Target, beta-galactosidase from Succinivibrionaceae: MKVFEWIPNKSIGDLVFNMTREDARKAMGNATYTPWFKGRSDIYRDYSMRLDYDENGLLESVEFLGMEKGFFEVWYNGKLIYPKYEKHFFNIFDKSKFTPDETAASSYQCNELNIAVIWDKDNGPSCLVAREHYWDEADEMLKEHSLLRQLSFKLKPGMTREETREILKEKSDKLMVRGRGDIYSRYLLVIFDENDRMVSTKFDFDSM

Starting design, a 75-residue minibinder: MRVVVYLDEGPINRNFKSLARKFERAVDTYEAVEEHGDDPEAIRRYLEREGYDGARVKKVGDDIRVYYVDSDVLR

The site on the target included an aromatic and basic patch around Trp36, Phe37 and Lys38, a helical stretch from Tyr134 to His145, and a largely hydrophobic surface around Ile183, Tyr187 and Phe205. All structures were predicted, and the binding outcomes came from scoring their interfaces rather than from measurement.

The first mutant, D28E, lengthened binder Asp28, which formed a salt bridge from the first helix to target Lys38. Predicted binding was reduced relative to the start. The complex could not be modelled with confidence, but since the charge was conserved, side-chain length may have mattered.

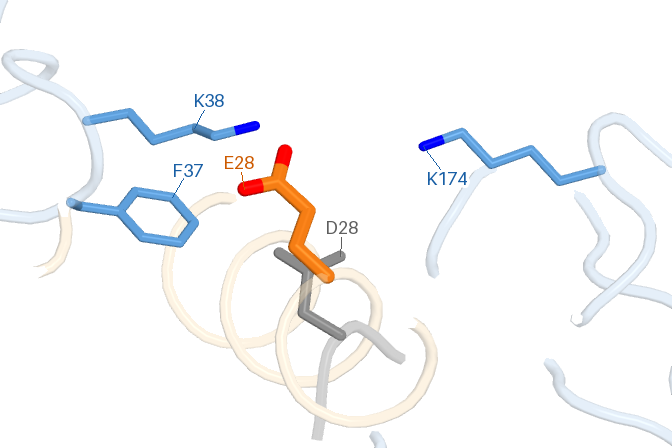
D28E beside target Phe37, Lys38 and Lys174, with the old side chain in gray, the new one in orange and target residues in blue. Dashes in these pictures mark polar contacts in a single prediction; the text follows the consensus of the predictions, so the two can differ.

V73R replaced binder Val73, which rested against target Trp36 and Ile43 from the third helix. The result was a predicted loss. No reliable placement emerged; a long, charged side chain probably suited this nonpolar patch poorly.

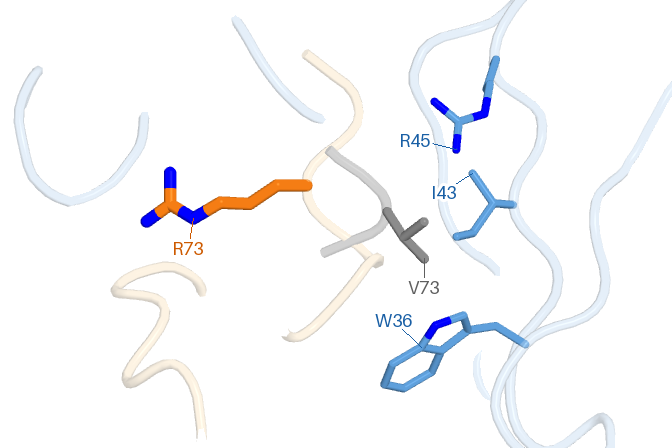
V73R with target Trp36, Ile43 and Arg45.

P11A/V73I changed the same valine along with binder Pro11, a loop residue touching target Asn123. This mutant was inferior to the start by the score, and its binding geometry was uncertain. A looser loop or crowding by isoleucine could have been responsible.

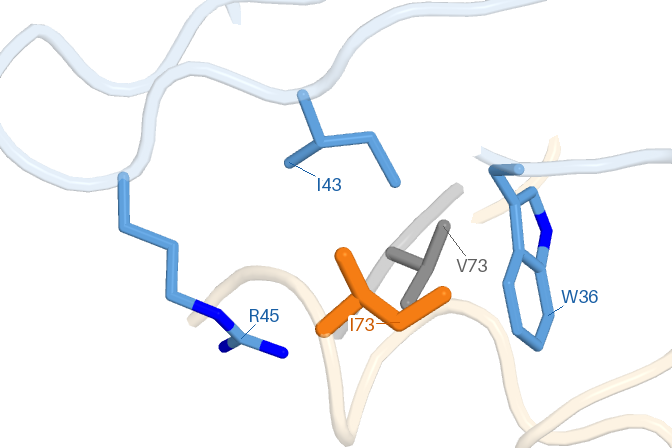
V73I with target Trp36, Ile43 and Arg45.

F16L altered binder Phe16, which lay early in the first helix against target Leu142 and His145. The predicted effect was negative. Without a dependable model of the complex, there were no contacts to explain it.

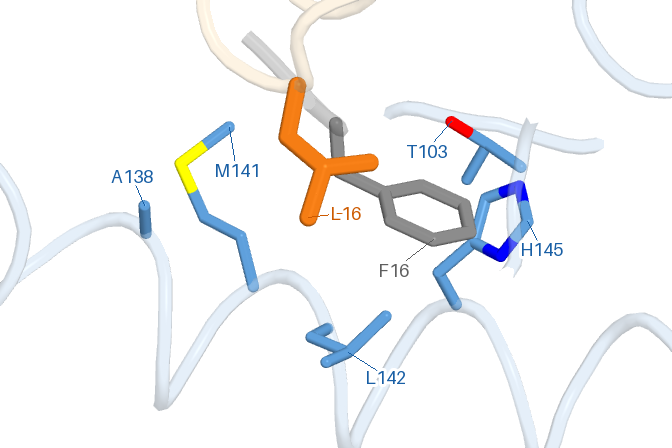
F16L near target Met141, Leu142 and His145.

F16G removed that side chain altogether from beside target Leu142 and His145. Predicted binding was improved, making this the best design so far. The Gly16 backbone hydrogen-bonded to target Tyr187 and to the backbone of Ala138, while binder Leu19 reached target His145. Glycine may have allowed a close backbone approach that neither phenylalanine nor leucine permitted.

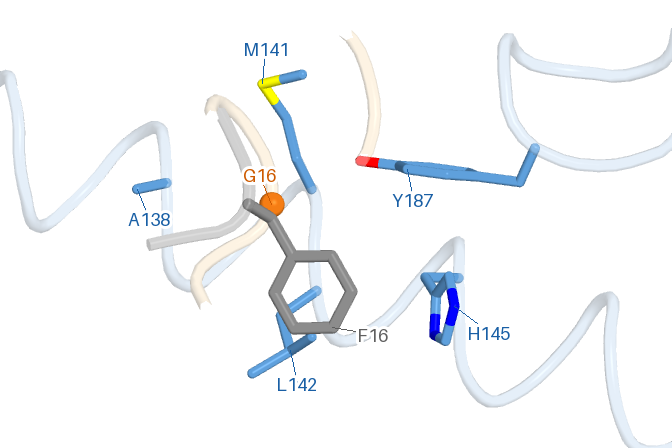
F16G with target Ala138, Leu142, His145 and Tyr187.

With Gly16 carried forward, D28Y put an aromatic ring in place of the binder aspartate paired with target Lys38. It was predicted to impair binding. Tyr28 lay against target Phe37 and Lys38, but the lysine lost its salt bridges to binder positions 28 and 24. The packing apparently did not make up for the charge pairs.

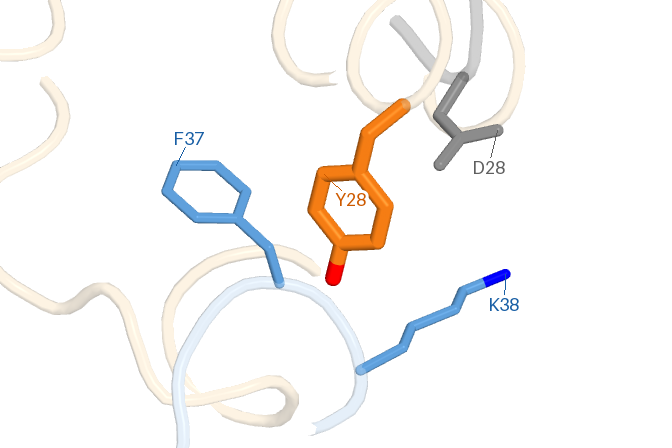
D28Y beside target Phe37 and Lys38.

L7N/E24F changed binder Leu7, a strand residue without a persistent target contact, and Glu24, which touched target Phe37 and paired with Lys38 and Arg40. The pair gave a predicted loss. Asn7 remained unengaged, and Phe24 leaned on target Arg186 instead. Losing the salt bridges was a plausible cause, though neither mutation was tested alone.

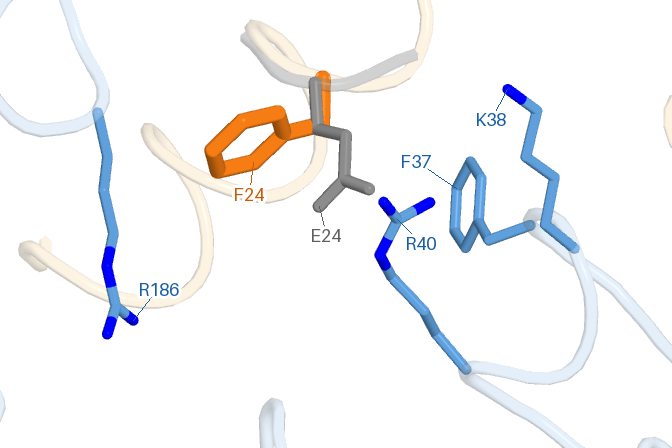
E24F among target Phe37, Lys38, Arg40 and Arg186.

G16Y/D28Y placed tyrosines at binder Gly16, whose backbone bonded to target Ala138 and Tyr187, and at Asp28, the partner of target Lys38. Predicted binding was greatly reduced, and the binder could not be placed reliably. Because D28Y alone had cost less, Tyr16 appeared to add to the damage, perhaps by blocking the close backbone approach.

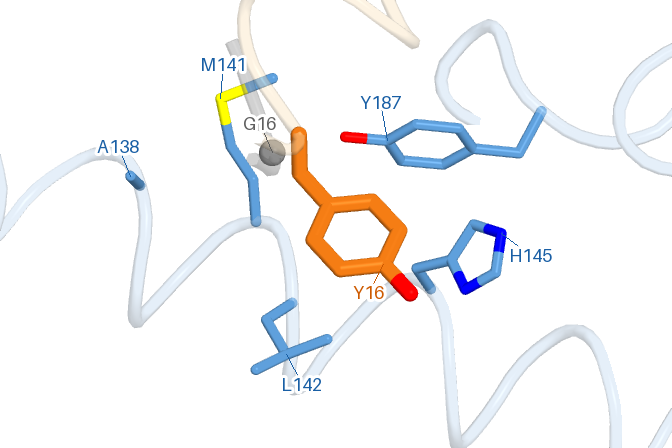
G16Y with target Ala138, Leu142, His145 and Tyr187.

V5S/R25D altered binder Val5, which grazed target Ser207 and Met208 from the first strand, and Arg25, which lay on target Phe37 from the first helix. The predicted effect was negative. Neither new residue held a target contact, and binder Tyr30 and Glu31 lost touch with target Met176, suggesting that the helix had shifted.

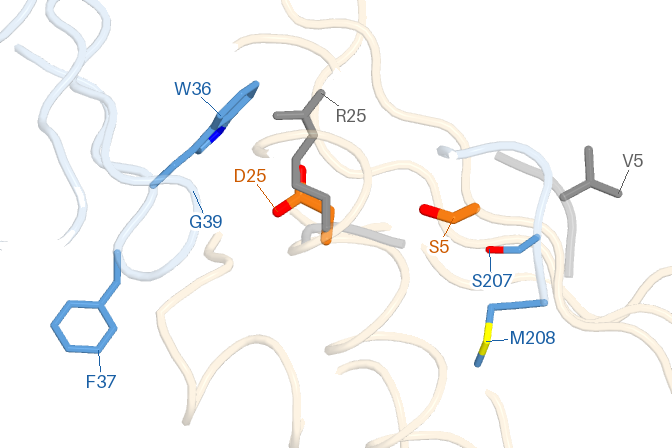
V5S/R25D with target Trp36, Phe37, Ser207 and Met208.

V69Y/D70V changed binder Val69, in the third strand with no lasting target contact, and Asp70, in the third helix against target Trp36. A large predicted gain made this the best design so far. Val70 packed against target Trp36 and Ile43, whereas Tyr69 only brushed Trp36. A better hydrophobic match at position 70 was a reasonable explanation, but the credit belonged to the pair, and both were kept.

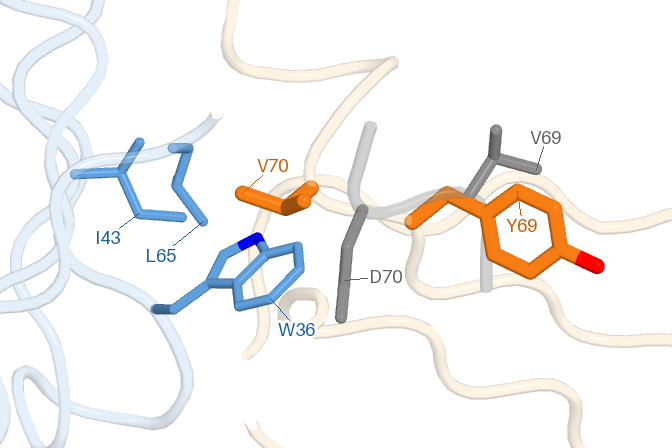
V69Y/D70V with target Trp36, Ile43 and Leu65.

R14Q/E35R replaced binder Arg14, a loop residue on target Thr103, and Glu35, which formed a salt bridge from the first helix to target Arg178. The mutant was inferior by the score. Gln14 made only glancing contact with target Asp101 and Asn123, as did Arg35 with Arg178. Lost loop packing, repulsion between the arginines, or both may have contributed.

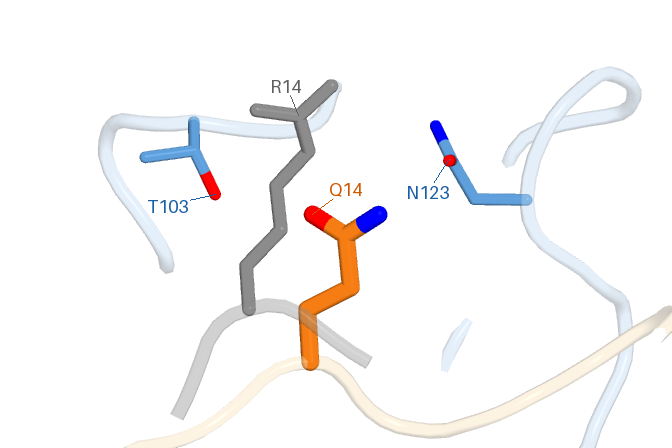
R14Q near target Thr103 and Asn123.

L19R/V70D put charges at binder Leu19, which contacted target His145 and Tyr187, and Val70, which contacted target Trp36 and Ile43. The predicted loss was large. Arg19 kept its neighbours and added a salt bridge to target Asp204, while Asp70 left the hydrophobic patch for target Arg45. The new charge pairs seemed a poor trade for nonpolar side chains, although the cost could not be assigned to either position.

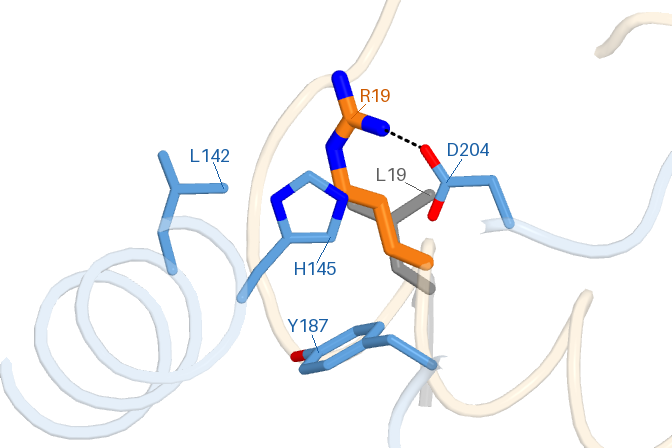
L19R with target Leu142, His145, Tyr187 and Asp204.

F23Q/E34I changed two residues in the binder's first helix. Phe23 nestled among target Ile183, Arg186, Tyr187, Leu188, Leu189 and Phe205, and Glu34 paired with target Arg178 and Arg180. The predicted effect was strongly negative. Gln23 hydrogen-bonded to target Asp206 and the Phe205 backbone but gave up much of the hydrophobic packing, and Ile34 had no stable partner. Either loss could have mattered.

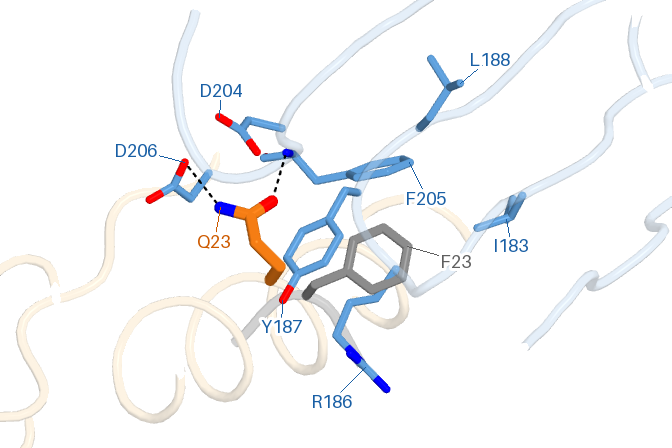
F23Q among target Ile183, Arg186, Tyr187, Phe205 and Asp206.

R25L/Y69L introduced leucines at binder Arg25, which touched target Phe37 and hydrogen-bonded to Ser41, and Tyr69, at the edge of target Trp36. This mutant was superior by the score and became the best design so far. The leucines only skimmed Phe37 and Trp36, so their own contacts did not explain the gain. The effect may have been indirect, as binder Glu9 gained a hydrogen bond to target Trp36 and binder Arg21 settled against target Phe37.

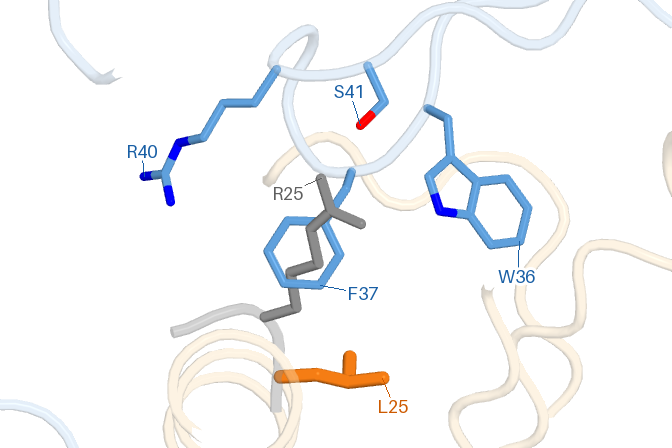
R25L with target Trp36, Phe37, Arg40 and Ser41.

On that background, R2K/L74I changed binder Arg2, a strand residue with no regular target partner, and Leu74, which met target Ile43, Arg45 and Leu65 from the third helix. Predicted binding was essentially unchanged, and the mutations were not kept. Lys2 stayed unengaged, while Ile74 touched target Ile43, Arg45 and Ser48, probably a comparable fit.

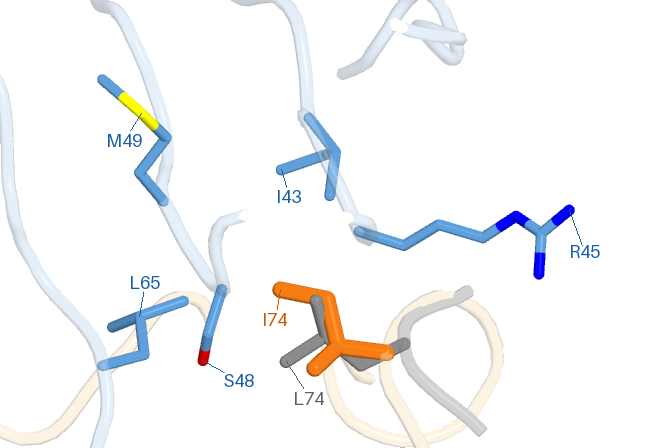
L74I with target Ile43, Arg45, Ser48 and Leu65.

K22R/A26S altered binder Lys22, in light contact with target Phe205 and Ser207, and Ala26, which sat against Phe205. The predicted effect was about neutral, so the best design so far stood. Arg22 remained peripheral and Ser26 lost the Phe205 contact, suggesting that these first-helix positions contributed little.

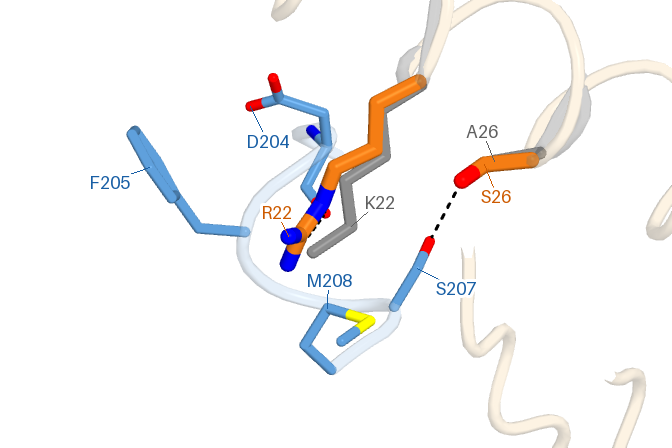
K22R/A26S with target Asp204, Phe205, Ser207 and Met208.

The best design overall carried F16G/R25L/V69L/D70V and was far superior to the start by the score, with a confidently predicted interface.

Its sequence: MRVVVYLDEGPINRNGKSLARKFELAVDTYEAVEEHGDDPEAIRRYLEREGYDGARVKKVGDDIRVYYLVSDVLR

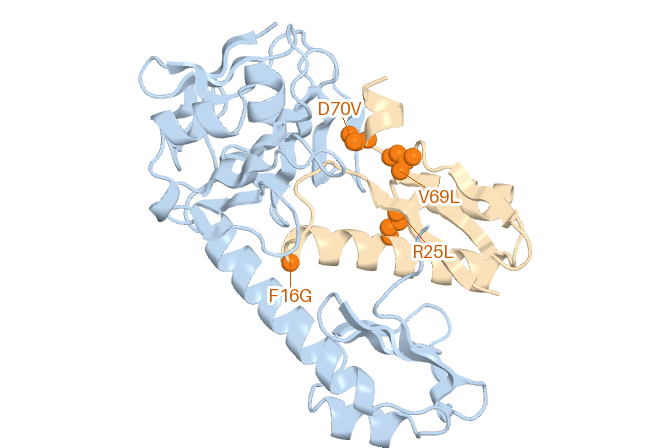
The final complex, with the target in pale blue, the binder in pale orange and side chains that differ from the start as orange spheres.

Taken together, the predictions favored glycine at binder position 16, where the backbone approached target Tyr187. They favored hydrophobic residues nearby, with Leu19 against target His145 and Tyr187 and Phe23 among target Ile183, Tyr187 and Phe205, and valines at binder positions 70 and 73 over target Trp36 and Ile43. Target Lys38 and Arg40 were best matched by acids, namely binder Glu24 and, for Lys38, the short Asp28. The evidence for positions 19, 23, 24 and 70 came only from paired mutations.

Leucines at binder positions 25 and 69 were favored together, and positions 2, 22, 26 and 74 tolerated conservative changes. The predictions argued against bulky side chains at position 16, aromatic residues in place of the acids at 24 and 28, and polar or charged residues on the hydrophobic patches, even when these offered new hydrogen bonds or salt bridges.